User: The target is a lipoprotein SmpA/OmlA domain-containing protein from Ignavibacteria.

Target sequence: MKKKFLFITLTLAILTSSGCYTVNTLKDQLQNWMGRTETELIHSWGAPSRDYPDGKGGKILIYNEKDYDGSTRIIQMYINKESKIYYFQVRWE

Starting nanobody, numbered sequentially: EVQLVESGGGLVQTGDSLRLSCAASGSISSLSIMAWFRQAPGKQRELVARVKFGDRTDYADFAKVRFTISRDTAKQTVYLQMSSLRPEDTAVYYCAVYSGPRPYWGQGTQVTVSS

All structures and changes in binding here are computed, not measured.

What does Tyr98→Phe in CDR3 do?

Advisor: The mutant is superior by the score and becomes the current lead. Either ring rests against the target's helical Thr22, Thr25, Leu26 and Gln29, and binder Arg50 now also packs against Thr25. Tyrosine's hydroxyl makes no hydrogen bond across the interface, so removing it may avoid burying an unpaired polar group.

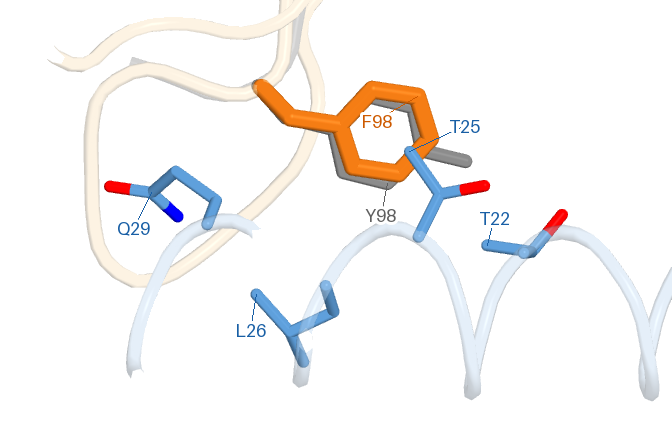
Tyr98→Phe beside Thr22, Thr25, Leu26 and Gln29, with the old side chain gray, the new one orange and target residues blue. Here and below, any dashes link polar atoms that lie close in one sampled model; the text goes by what most predictions agree on, which may be fewer bonds.

User: And Leu31→Arg in CDR1?

Advisor: It is far inferior. Leucine lies against the target's Asn32, Trp33 and Arg36. Arginine keeps the backbone hydrogen bond to Asn32 but loses Trp33 and brings a positive charge near Arg36. Lost hydrophobic contact and repulsion probably both contribute.

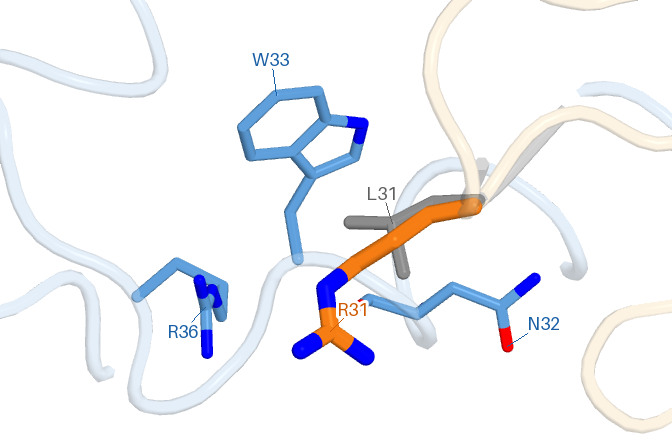
Leu31→Arg with target Asn32, Trp33 and Arg36.

User: What about Arg102→Lys in CDR3?

Advisor: The score is about level, so arginine stays. Lysine still touches the target's Glu65 but lacks arginine's salt bridge to it, which suggests that this bridge adds little.

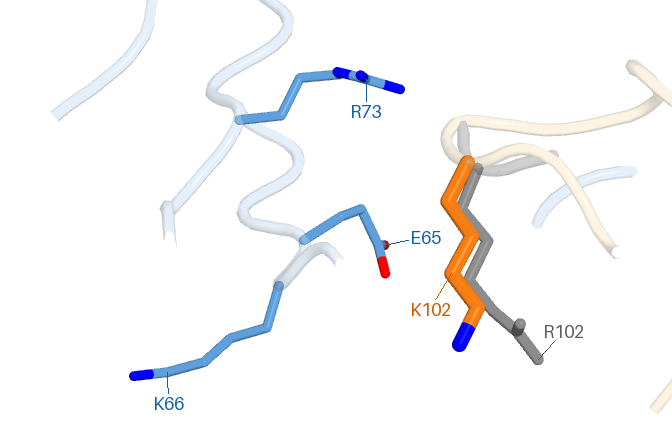
Arg102→Lys with target Glu65, Lys66 and Arg73.

User: How does Ser99→Arg in CDR3 fare?

Advisor: By the score, it is much inferior. Serine's backbone hydrogen-bonds to the target's Trp45. Arginine keeps that bond and adds one to Gln29, while binder Gln44 gains one to target Ser18. These contacts don't explain the drop.

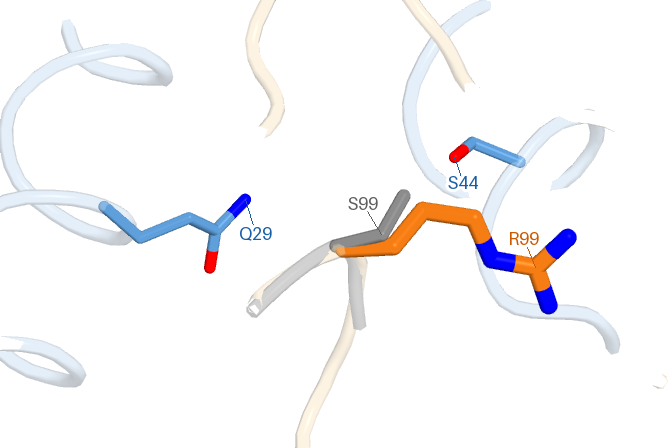
Ser99→Arg with target Gln29 and Ser44.

User: And Pro101→Arg, in the same loop?

Advisor: This mutant is far inferior to the current lead. Proline sits against the target's Trp45, Tyr63 and Glu65, with a backbone hydrogen bond to Arg73. Arginine retains all this, adding a salt bridge to Glu65 and a hydrogen bond to Trp45's backbone. Proline's compact, rigid ring may matter more than extra polar contacts.

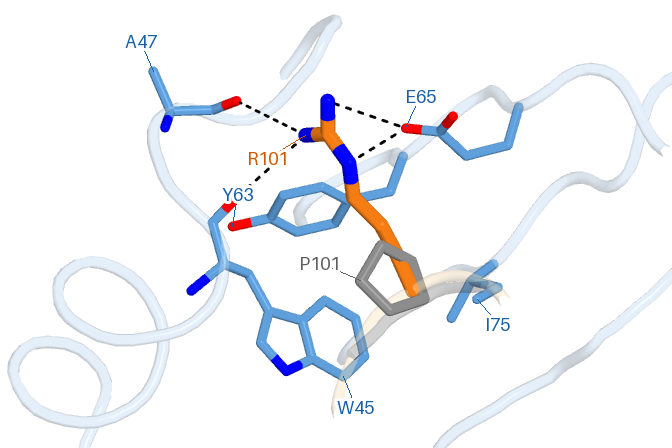
Pro101→Arg with target Trp45, Ala47, Tyr63, Glu65 and Ile75.

User: What happens with Pro103→Ile in CDR3?

Advisor: It scores as superior and joins Phe98 in the current lead. Proline only grazes the target's Thr22 and Arg73, whereas isoleucine packs against Leu26 and Arg73. The added hydrophobic contact seems to outweigh the loss of binder Ser99's backbone bond to Trp45.

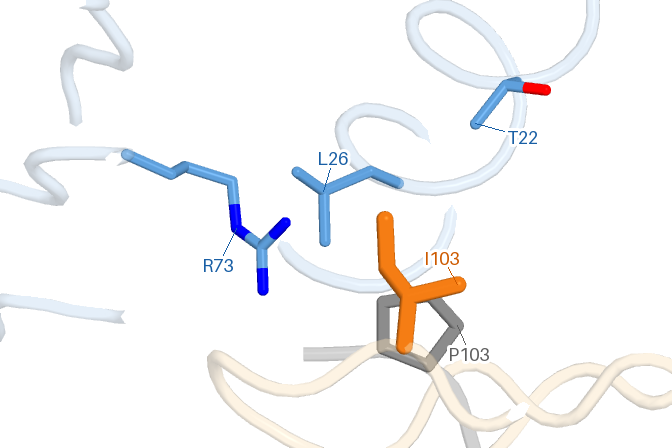
Pro103→Ile with target Thr22, Leu26 and Arg73.

User: With Ile103 in place, what does Arg102→Lys do?

Advisor: The two are roughly tied, and arginine is retained. Both now form a salt bridge with the target's Glu65, though lysine lacks arginine's hydrogen bond to the backbone of Trp45. Either positive residue appears to serve.

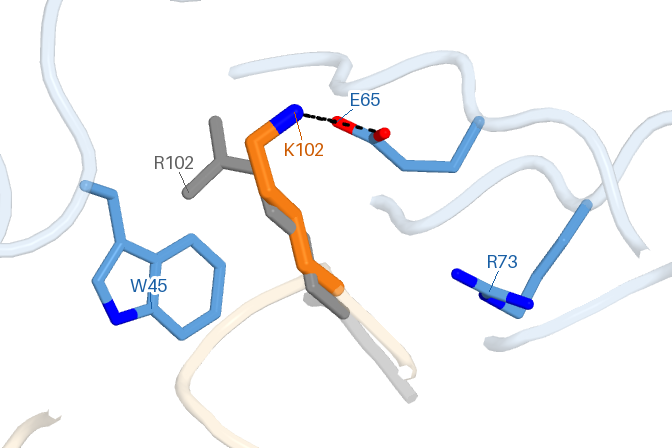
Arg102→Lys with target Trp45, Glu65 and Arg73.

User: What about changing back with Phe98→Tyr?

Advisor: That is inferior by a wide margin. The ring still meets the target's Thr22, Thr25, Leu26 and Gln29, but binder Ile103 loses Leu26. The hydroxyl may disturb how these two binder side chains share the leucine.

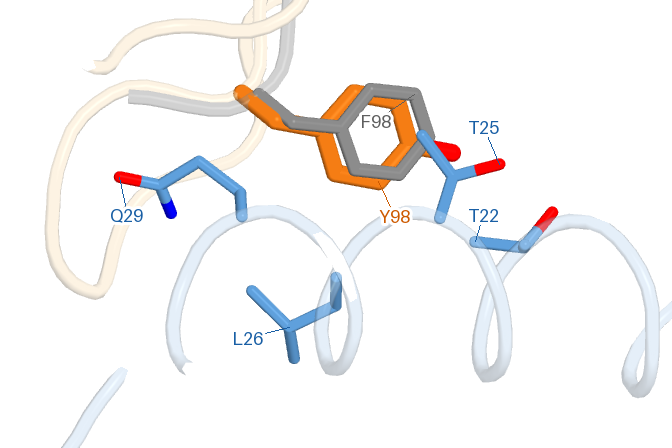
Phe98→Tyr with target Thr22, Thr25, Leu26 and Gln29.

User: And Pro101→Phe?

Advisor: The score rates it far inferior. Phenylalanine keeps proline's contacts and also reaches the target's Ile75. However, binder Leu31 loses Trp33 and Arg36, and its backbone bond moves from Asn32 to Gln29. The larger ring may shift the binder at CDR1's expense.

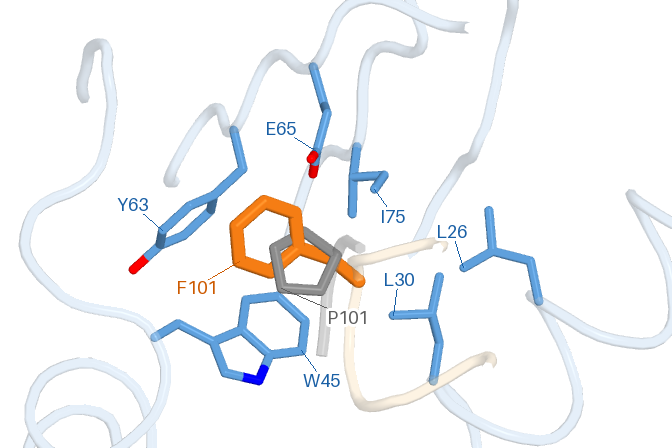
Pro101→Phe with target Leu26, Leu30, Trp45, Tyr63, Glu65 and Ile75.

User: How does Ser99→Val compare?

Advisor: It is markedly inferior. Both residues merely brush the target's Gln29. Elsewhere, binder Pro101 gains contact with Ile75 while Ile103 loses Leu26. Valine, which branches close to the backbone, may alter the loop's shape.

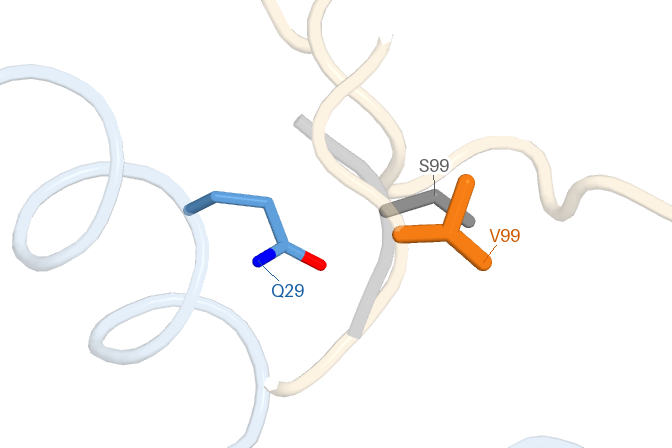
Ser99→Val with target Gln29.

User: What about Ser29→Gln in the binder's CDR1?

Advisor: The mutant is inferior by the score. Serine hardly reaches the target's Trp33 and Ser44, while glutamine hydrogen-bonds to Ser44's side chain and backbone. Binder Gln44 also gains a bond to target Ser18, but binder Leu31 loses its backbone bond to Asn32, possibly the costlier change.

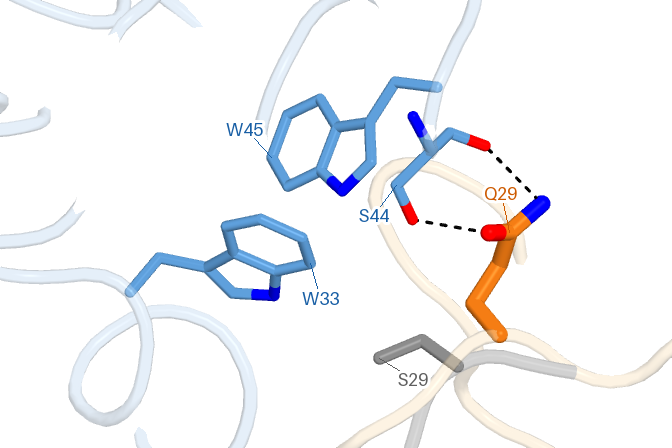
Binder Ser29→Gln with target Trp33, Ser44 and Trp45.

User: And Phe98→Thr?

Advisor: It falls far short, greatly inferior to the current lead. No reliable binding arrangement is predicted, so its contacts are unknown. Threonine is probably too small to replace a ring spanning the target's Thr22, Thr25, Leu26 and Gln29.

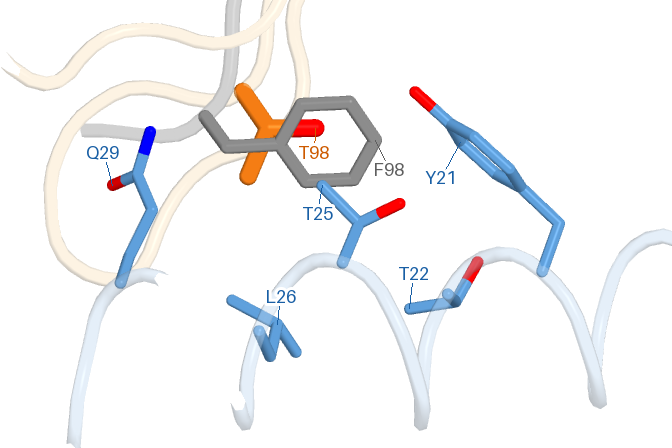
Phe98→Thr with target Tyr21, Thr22, Thr25, Leu26 and Gln29.

User: What does Ser99→His do?

Advisor: It scores about the same, so serine stays. In place of serine's faint contact with target Gln29, histidine hydrogen-bonds to the backbone of target Ser44, and binder Pro101 gains Ile75. Since histidine is tolerated, size alone can't explain the arginine and valine results.

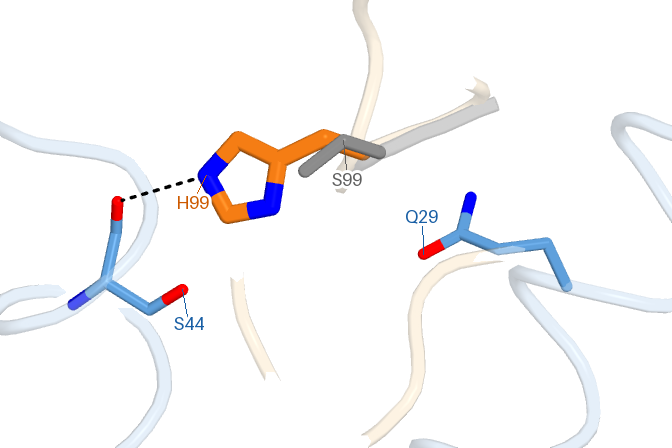
Ser99→His with target Gln29 and Ser44.

User: And Gly100→Ala in CDR3?

Advisor: This one is far inferior. Alanine keeps glycine's backbone bond to the target's Gln29, adds one to Trp45 and packs against both. But binder Phe98 trades its packing on Gln29 for a backbone bond, Leu31's bond switches from Asn32 to Gln29, and Arg50 loses its bond to Asn24. Even a methyl group seems enough to unsettle the fit.

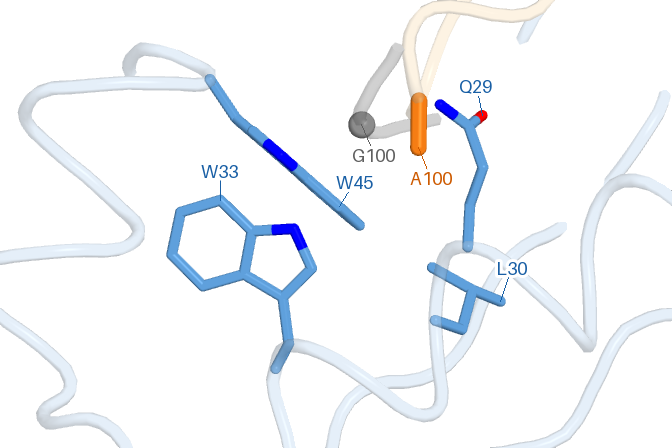
Gly100→Ala with target Gln29, Leu30, Trp33 and Trp45.

User: What about Gly100→Asp?

Advisor: By the score it is greatly inferior, and the modelling finds no trustworthy placement on the target. Glycine's backbone bonds to target Gln29, and aspartate would presumably force bulk and charge into a tight, largely hydrophobic spot.

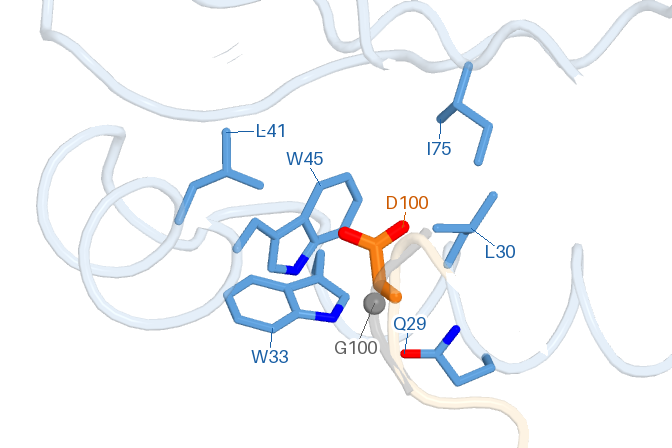
Gly100→Asp laid onto the earlier design's pose, with target Gln29, Leu30, Trp33, Leu41, Trp45 and Ile75.

User: How does Ile33→Thr in CDR1 fare?

Advisor: It is superior and becomes the current lead. Isoleucine touches the target's Thr25, Asp28 and Gln29, and threonine keeps only Thr25 and Gln29. Binder Phe37 gains contact with Thr22, while Lys52 loses its salt bridge to Asp28. A smaller, more polar residue may suit this polar stretch of helix, though the contacts don't settle the cause.

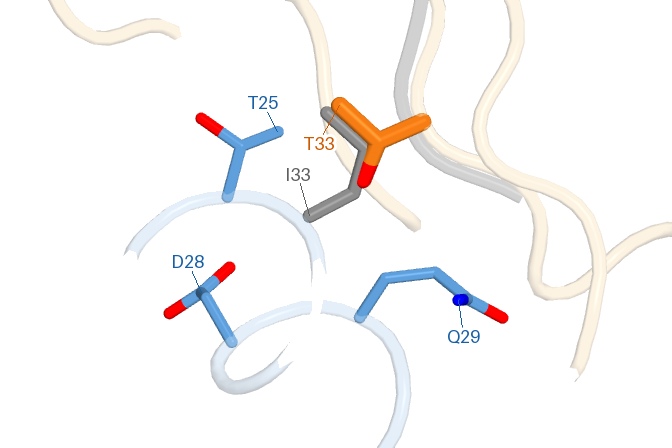
Ile33→Thr with target Thr25, Asp28 and Gln29.

User: Which design is best overall, and what does this target want?

Advisor: The best carries Ile33→Thr, Tyr98→Phe and Pro103→Ile. It is far superior to the start by the score, and its interface is predicted with confidence.

Final sequence: EVQLVESGGGLVQTGDSLRLSCAASGSISSLSTMAWFRQAPGKQRELVARVKFGDRTDYADFAKVRFTISRDTAKQTVYLQMSSLRPEDTAVYYCAVFSGPRIYWGQGTQVTVSS

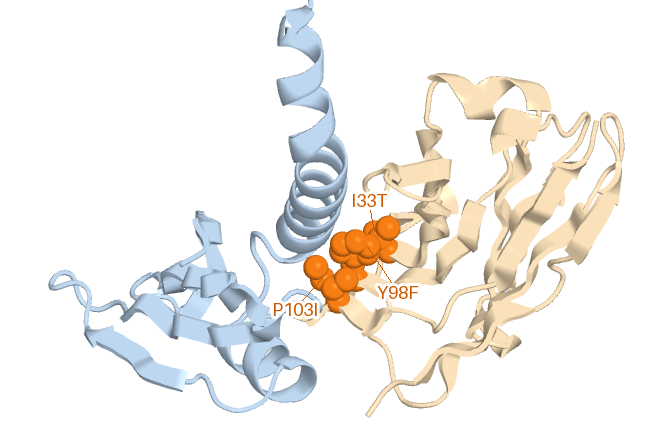
The final complex, with the target pale blue, the binder pale orange and side chains that differ from the start as orange spheres.

The predictions favor hydrophobic cover for the target's helix around Leu26, with phenylalanine at binder position 98 and isoleucine at 103. Between them, they favor glycine at 100, bonding to target Gln29, and proline at 101, against Trp45, Tyr63 and Glu65. Arginine or lysine suits 102, beside Glu65, and serine or histidine suits 99.

In CDR1, they favor leucine at 31, against the target's Asn32, Trp33 and Arg36, threonine at 33, and serine over glutamine at 29. Binder Phe37, Leu47, Arg50 and Phe53 also contact the target's helices, but their preferences are untested.

The predictions disfavor tyrosine or threonine at 98, arginine or valine at 99, side chains at 100, bulky replacements at 101, and positive charge at 31, near target Arg36. Added hydrogen bonds or salt bridges do not by themselves improve predicted binding, especially when existing contacts are lost in exchange.